Q: A helical leucine sits amid this target's binding site, with an acid-bearing strand nearby. The target is A-type ATP synthase subunit F from Archaeoglobus fulgidus, and the binder is a nanobody.

Target: MKKLAVVGDPDFTIGFMLAGISDIYEVTSDEEIVKAVEDVLKRDDVGVVIIKQEYLKKLPPVLRREIDEKVEPTFVSVGGTGGVEEIREKIRKAIGVDLWK

Starting binder: DVQLVESGGGLVQPGGSLRLSCAASGFTSDNVAMGWFRQAPGKEREFIGAIRWSSGRTYYAVSEKGRFTISRDNSKNTLYLQMNSLRPEDTAVYYCAAAEYRRRGGYITGLHYWGQGTLVTVSS

The predicted pose of the binder on its target:
Amino acid sequence: MKKLAVVGDPDFTIGFMLAGISDIYEVTSDEEIVKAVEDVLKRDDVGVVIIKQEYLKKLPPVLRREIDEKVEPTFVSVGGTGGVEEIREKIRKAIGVDLWK
Amino acid sequence: DVQLVESGGGLVQPGGSLRLSCAASGFTSDNVAMGWFRQAPGKEREFIGAIRWSSGRTYYAVSEKGRFTISRDNSKNTLYLQMNSLRPEDTAVYYCAAAEYRRRGGYITGLHYWGQGTLVTVSS
């Protein structure tokens, strides 16, 4: 079974870490955001990446295209103020997994 | 093995207060985060807030309105949730959660644990 990962700042990621996401990319700058996305795209053990929606526009066009074209990992974006329930619903729709069970 | 045991749930009147406890054991390092979730009847499990054990820094869900306070007692390895001004909408099973983590290059990876939950009912 493929892993789940989160890309975000510590305030964003800590709830996911506690909810059972195994792999956490804590990022605090545009450079770190890009490096985290590049790293996770090179892996073959991650199925879904949860990312703050605002980070997507910070990515170079080449990376954005790669995310859009790849079937796996699937990127699920979440608004910076979105609730945990919104995130759970998006993940359930994307891969059929309920993280909170 | 890591174990999390919640206590302190029960029936409380609207406007009342309750303090939940989560006793933790079995961690092998200080690289631990602990926190609280709740699940109301018919609703999804909801993040309340967390603490990083090494620093004591607390984090609260964006939706949290300041009625709940997370604290800890290091000497007892116990996490607390102080709930004030309780409302019927706060009725839920409250879960303690923990993560014991390590750095792996550019990311953190680790193990995650749930407690069994403690029921809080806010009713007249």

How do they meet?

A: Structures and outcomes here are all computed, with nothing measured, and numbering is sequential along each chain. That leucine, Leu18, lies against binder Phe37 and His112. The binder's CDR3 loop pairs backbones with target Ser22 and Ile24, while CDR2's Arg52 and Arg57 form salt bridges with target Glu26 and Asp11, respectively. This design is the first baseline, and any variant that improves on the baseline replaces it.

Q: What's the binding verdict on changing binder Ser55 to Gly and His112 to Asp?

A: Unfavorable: weaker predicted binding. His112 hydrogen-bonds to the backbone of target Leu18 and rests against Leu18, Ala19 and Gly20, whereas Asp keeps only the Gly20 contact. Position 55 has no steady partner either way, so Asp is the likelier cause.

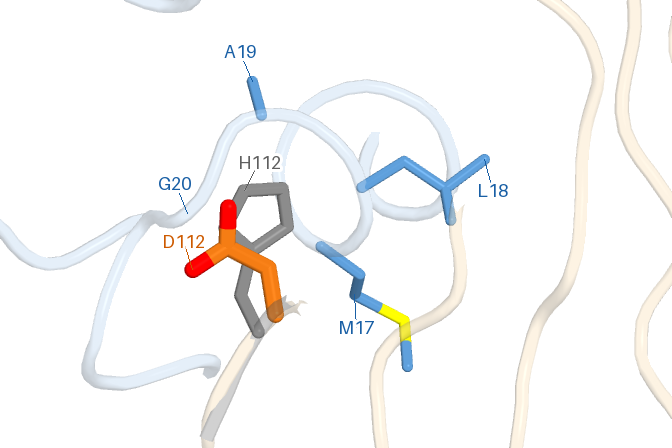
His112 to Asp near target Leu18 and Gly20, with the old side chain gray, the new orange and target residues blue. In every panel, a dashed line is a polar contact in that particular model; the text goes by what most predictions agree on, which may be fewer bonds.

Q: Would Thr109 to Gly with His112 to Asp compromise the binder's hold?

A: Yes, severely, in the prediction. Gly gives up threonine's hydrogen bonds to target Asp23 and the Ser22 backbone. Asp112 bonds to the backbone of target Gly20 but again loses Leu18. Both substitutions may contribute.

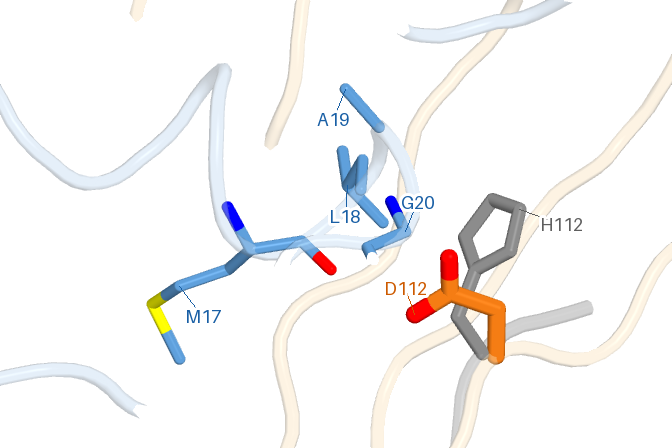
His112 to Asp beside target Met17 through Gly20.

Q: What affinity change is expected for Gly35 to Ile with Arg57 to Tyr?

A: A large predicted decrease. Gly35, in CDR1, just grazes target Leu18, and Arg57 pairs with target Asp11. The variant cannot be placed reliably, so crowding by Ile and the cost of losing the salt bridge remain conjectures.

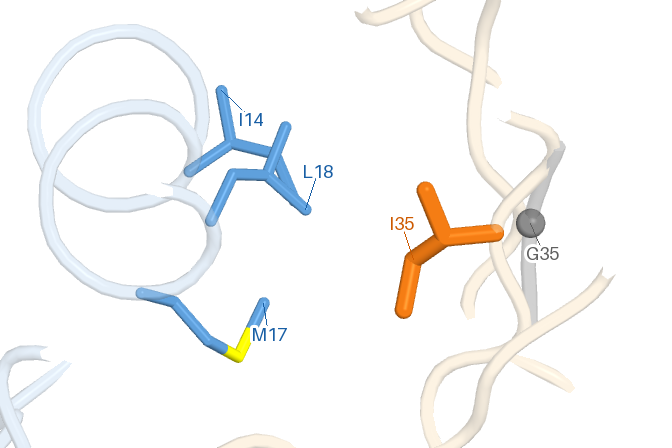
Gly35 to Ile near target Ile14, Met17 and Leu18, with the old binder overlaid on the new pose.

Q: Tell me if Tyr59 to Leu with Gly106 to Leu compromises binding.

A: It doesn't; predicted binding strengthens slightly, making this the baseline. Leu59 still touches target Asp11 and Ile14. Where Gly106 only brushes target Tyr25, Leu reaches Glu32, Lys35 and Ala36 on a target helix and pairs backbones with Glu26. That added surface plausibly helps, though neither substitution is isolated.

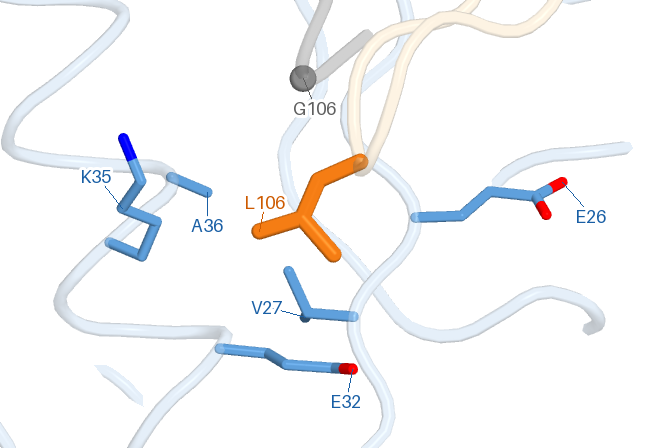
Gly106 to Leu among target Glu26, Glu32, Lys35 and Ala36.

Q: Does Tyr107 to Val with His112 to Tyr gain or lose affinity against the baseline?

A: It loses predicted affinity. Val stays against the target strand but lacks the hydroxyl to bond with Asp23. Tyr112 trades the bond to target Leu18 for bonds to the backbone of Met17, Gly20 and Ile21, so new hydrogen bonds need not mean improvement.

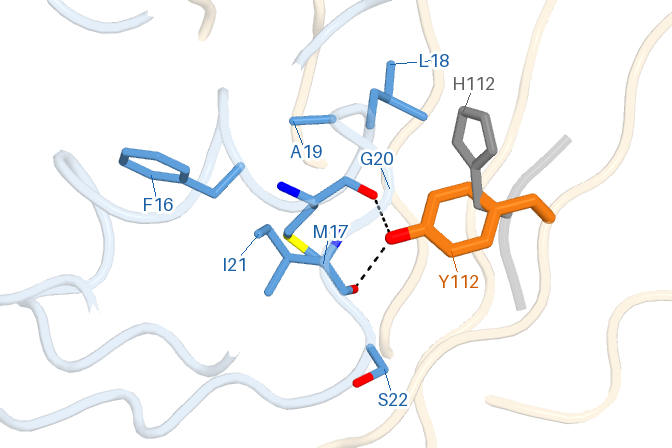
His112 to Tyr beside target Met17, Leu18, Gly20 and Ile21.

Q: Ala99 to Tyr with His112 to Asn would impair recognition. True?

A: Not true; modelled recognition improves, and both carry forward. Tyr99 keeps alanine's contact with target Met17 and adds a hydrogen bond to the Ser22 backbone. Asn112 touches less than histidine, but its small amide preserves the bond to target Leu18. The credit cannot be divided.

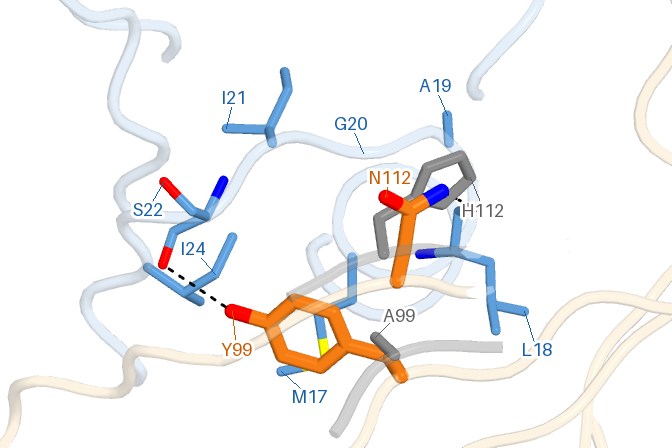
Ala99 to Tyr and His112 to Asn around target Met17, Leu18 and Ser22.

Q: What's the verdict on Asp30 to Ser, Leu59 to Tyr and Leu106 to Ile?

A: Favorable: slightly stronger predicted binding, and all three enter the baseline. Ile106 retains leucine's contacts and adds target Tyr25 and Val27, perhaps because it branches nearer the backbone. The restored Tyr59 adds target Pro10, while position 30 has no steady contact.

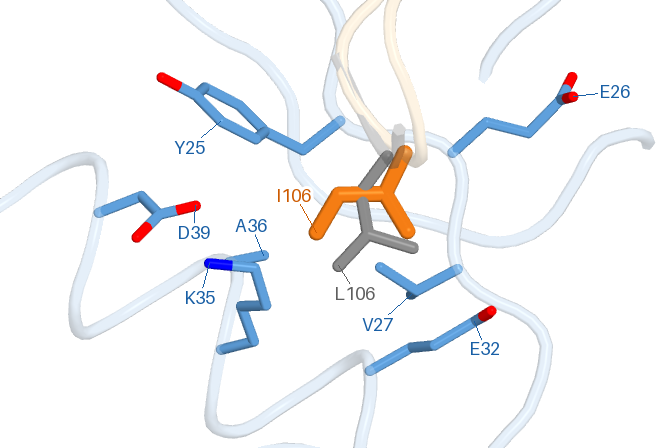
Leu106 to Ile among target Tyr25, Val27, Glu32 and Lys35.

Q: Would Val32 to Ile, Tyr101 to Pro and Asn112 to Thr loosen the hold?

A: Yes, the modelled hold loosens. Thr112 bonds to the target backbone at Met17 instead of Leu18, and leaves Gly20. Binder positions 32 and 101 lack steady contacts before and after, though proline could also alter the loop's shape.

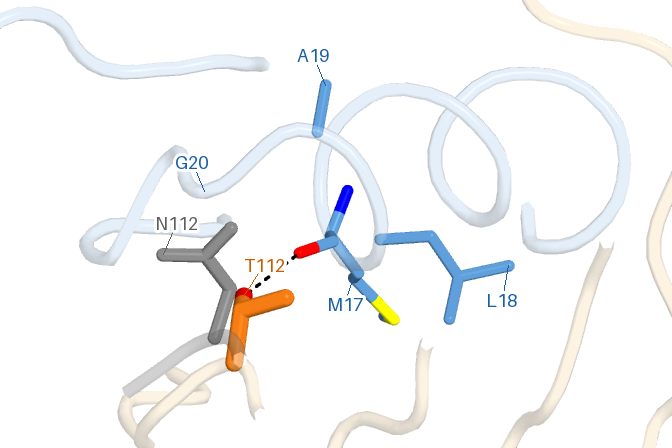
Asn112 to Thr near target Met17, Leu18 and Gly20.

Q: What's the expected affinity change for Thr109 to Gly with Leu111 to Ile?

A: None to speak of is predicted, so the baseline stands. Gly loses the hydrogen bond to the backbone of target Ser22, and neither residue at 111 steadily engages the target. Threonine's bond appears dispensable in this setting.

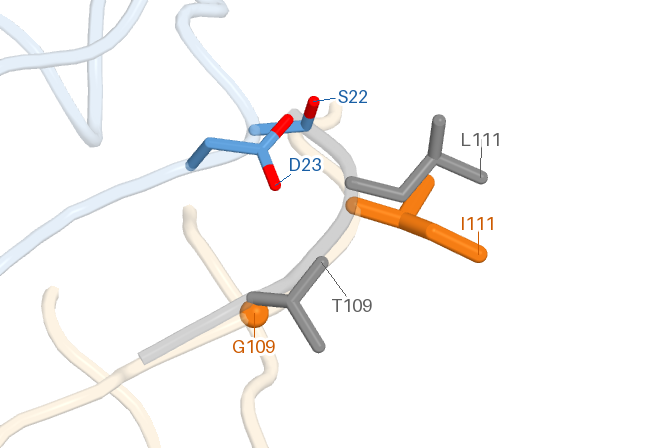
Thr109 to Gly and Leu111 to Ile with target Ser22 and Asp23.

Q: Tell me if Gly35 to Phe with Gly110 to Leu compromises binding.

A: Yes, predicted binding suffers greatly. Phe35 reaches target Ile14 and Leu18, and Leu110 meets target Met17, but glycine's backbone pairing with Ser22 disappears and the binder shifts position. Probably one or both glycines sit where there is little room for bulk.

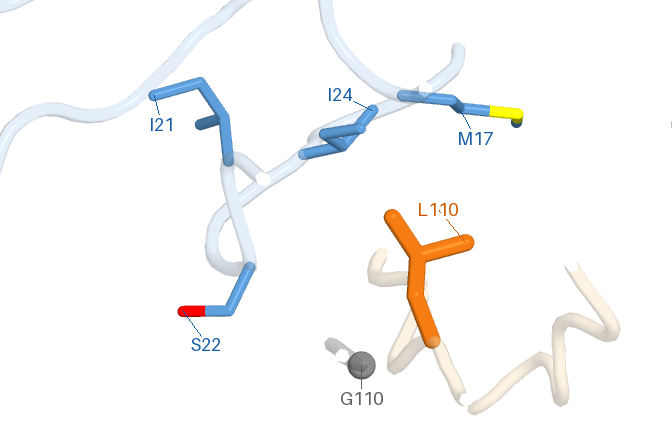
Gly110 to Leu beside target Met17, Ser22 and Ile24.

Q: Does Tyr99 to Phe with Ile106 to Gly gain or lose affinity?

A: It loses computed affinity. Without the hydroxyl, Phe99 drops the bonds this baseline makes to the backbone of target Ile21 and Ser22. Gly106 still pairs with target Glu26 but surrenders isoleucine's packing across strand and helix. Either loss could matter.

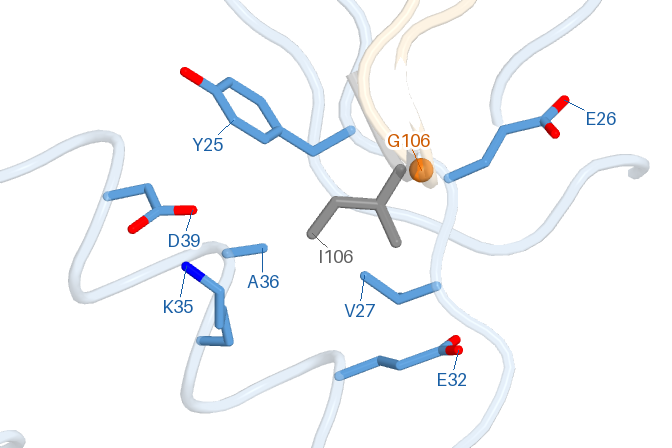
Ile106 to Gly among target Tyr25, Glu26, Val27 and Lys35.

Q: Ser30 to Asp with Tyr99 to Ala would impair recognition. True?

A: Not true; predicted recognition stays steady, and the baseline is unchanged. Position 30 still has no steady partner. Ala99 keeps target Met17 but loses Leu18 and the hydrogen bonds. Binder Tyr101 now touches Met17, which may compensate.

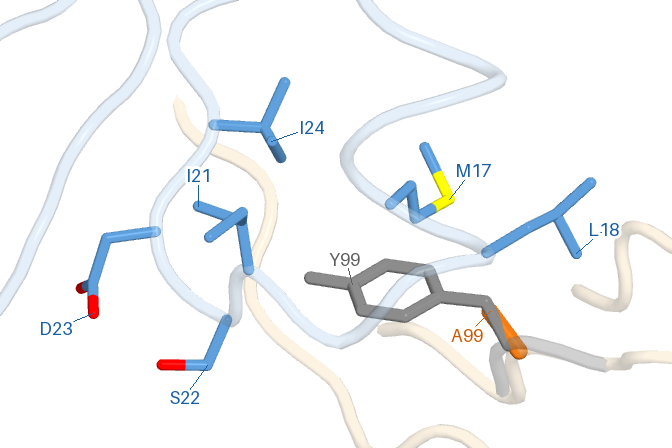
Tyr99 to Ala near target Met17, Leu18, Ile21 and Ser22.

Q: What's the verdict on Ala50 to Phe, Arg52 to Trp and Asn112 to Gln?

A: Unfavorable: much weaker predicted binding. Position 50 switches from target Ile14 to Leu18, and Trp52 lies on Ile14, forfeiting arginine's Met17 contact and Glu26 salt bridge. Gln112 preserves asparagine's contacts, which points toward the added bulk or lost charge in CDR2.

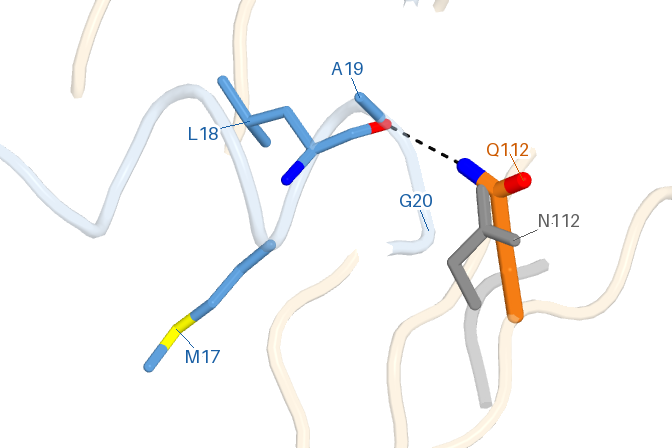
Asn112 to Gln beside target Leu18 and Gly20.

Q: Would Tyr59 to Leu with Ile106 to Asp compromise the hold?

A: Unlikely; the modelled hold is about the same, and the baseline stays. Leu59 loses target Pro10. Asp106 sheds isoleucine's packing and backbone bond and sits near the like-charged target Asp39. Binder Tyr99 gains some packing, but the contacts don't really explain this tolerance.

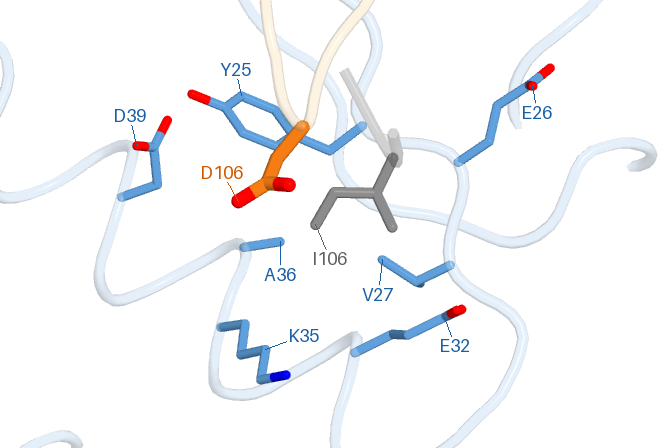
Ile106 to Asp near target Glu26, Lys35 and Asp39.

Q: What affinity change is expected for Tyr99 to Asn, Arg103 to Ser and Ile106 to Gly?

A: A predicted decrease. Asn99 bonds to the target backbone at Met17 rather than Ile21 and Ser22. Ser103 loses a salt bridge with target Glu26, and Gly106 keeps only its backbone bond to that residue. These losses cannot be separated.

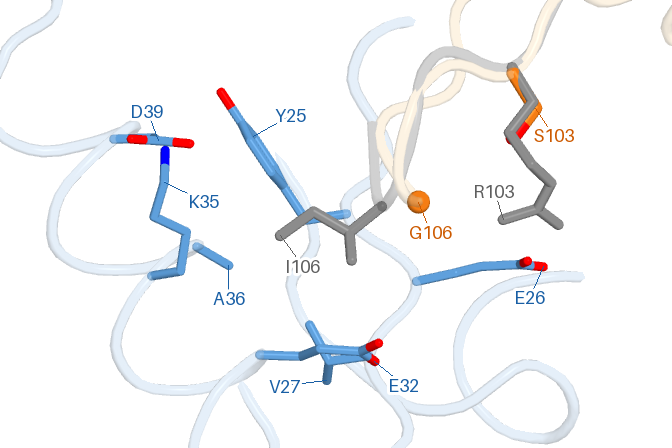
Ile106 to Gly and Arg103 to Ser around target Tyr25, Glu26 and Val27.

Q: Tell me if Ala97 to Trp with Arg103 to Lys compromises binding.

A: No, predicted binding is intact, though no better, so neither is kept. Trp97 extends alanine's contact with target Leu18 to Met17. Lys103, although still positive, loses the bridge to target Glu26. The effects may cancel, or both may be small.

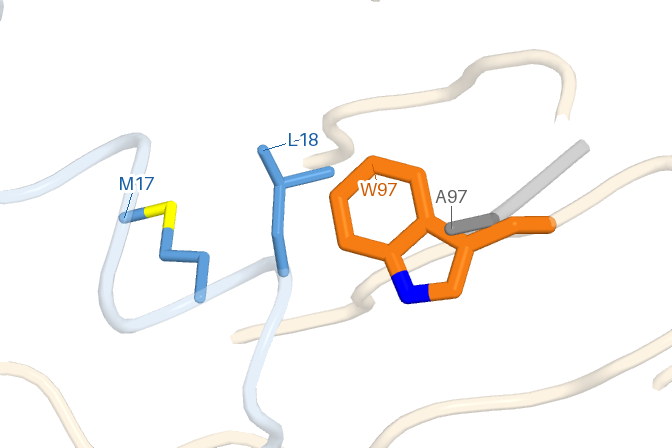
Ala97 to Trp beside target Met17 and Leu18.

Q: Does Tyr99 to Lys with Ile106 to Gly gain or lose affinity?

A: It loses predicted affinity. Lys99 touches target Met17 without tyrosine's hydrogen bonds, and Gly106 retains just its pairing with target Glu26. Since each position tolerates a replacement in another variant, weakening both together may be the trouble, or glycine may leave the loop too flexible.

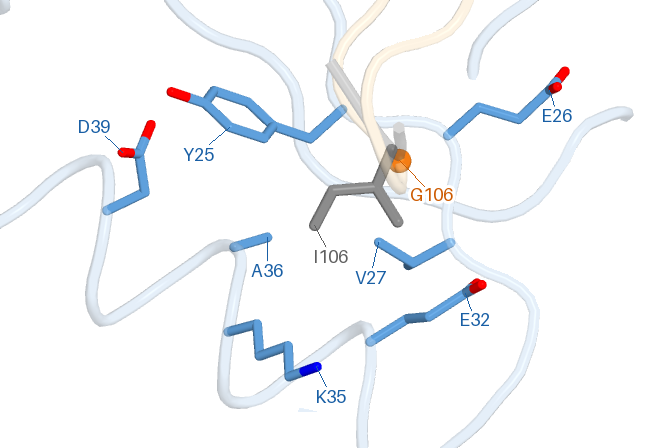
Ile106 to Gly near target Glu26, Glu32, Lys35 and Ala36.

Q: Tyr59 to Leu, Ile106 to Leu and Thr109 to Asn would impair recognition. True?

A: Not true; modelled recognition holds level, and the baseline remains. Leu59 lets go of target Pro10. Leu106 loses target Tyr25 and Val27 but keeps the helix contacts and the Glu26 pairing. Asn109, polar like threonine, maintains the bond to target Ser22.

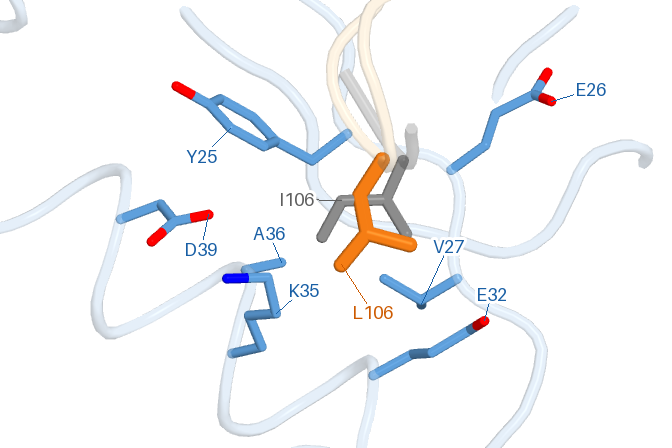
Ile106 to Leu among target Tyr25, Val27, Glu32 and Ala36.

Q: Which design comes out best?

A: The one carrying Asp30 to Ser, Ala99 to Tyr, Gly106 to Ile and His112 to Asn. It is predicted to bind far better than the start, with a confidently modelled interface.

Its sequence: DVQLVESGGGLVQPGGSLRLSCAASGFTSSNVAMGWFRQAPGKEREFIGAIRWSSGRTYYAVSEKGRFTISRDNSKNTLYLQMNSLRPEDTAVYYCAAYEYRRRGIYITGLNYWGQGTLVTVSS

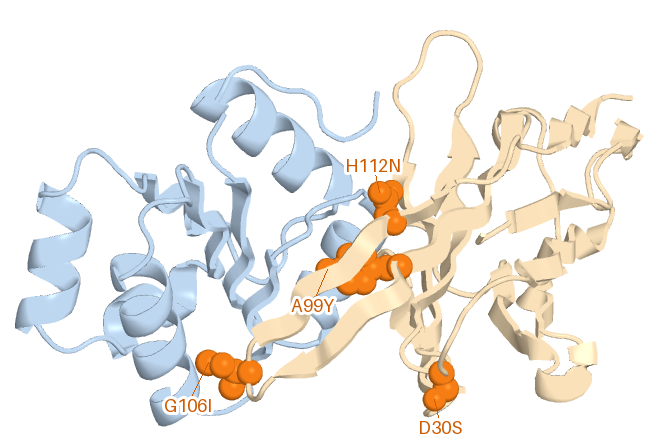
The final complex, with the target pale blue, the binder pale orange and side chains that differ from the start as orange spheres.

Q: What does this target want from a binder?

A: The predictions favor nonpolar cover for target Ile14, Met17, Leu18 and Ala19, supplied by binder Ala33, Phe37, Ala50, Tyr59 and Tyr99. They favor CDR3 backbone pairing through positions 106, 108 and 110, and arginines at 52 and 57 facing target Glu26 and Asp11. Binder position 112 seems best served by a polar side chain, such as Asn, that bonds to the backbone of target Leu18. Tyr at 99 with Ile or Leu at 106 is a favored pairing, though neither looks indispensable, and positions 59 and 109 allow some variety.

They disfavor bulk at binder positions 35, 50 and 110, aromatics in place of those arginines, Asp, Tyr or Thr at 112, and Gly106 combined with losing Tyr99. Every variant changes several residues, so each of these preferences is an inference.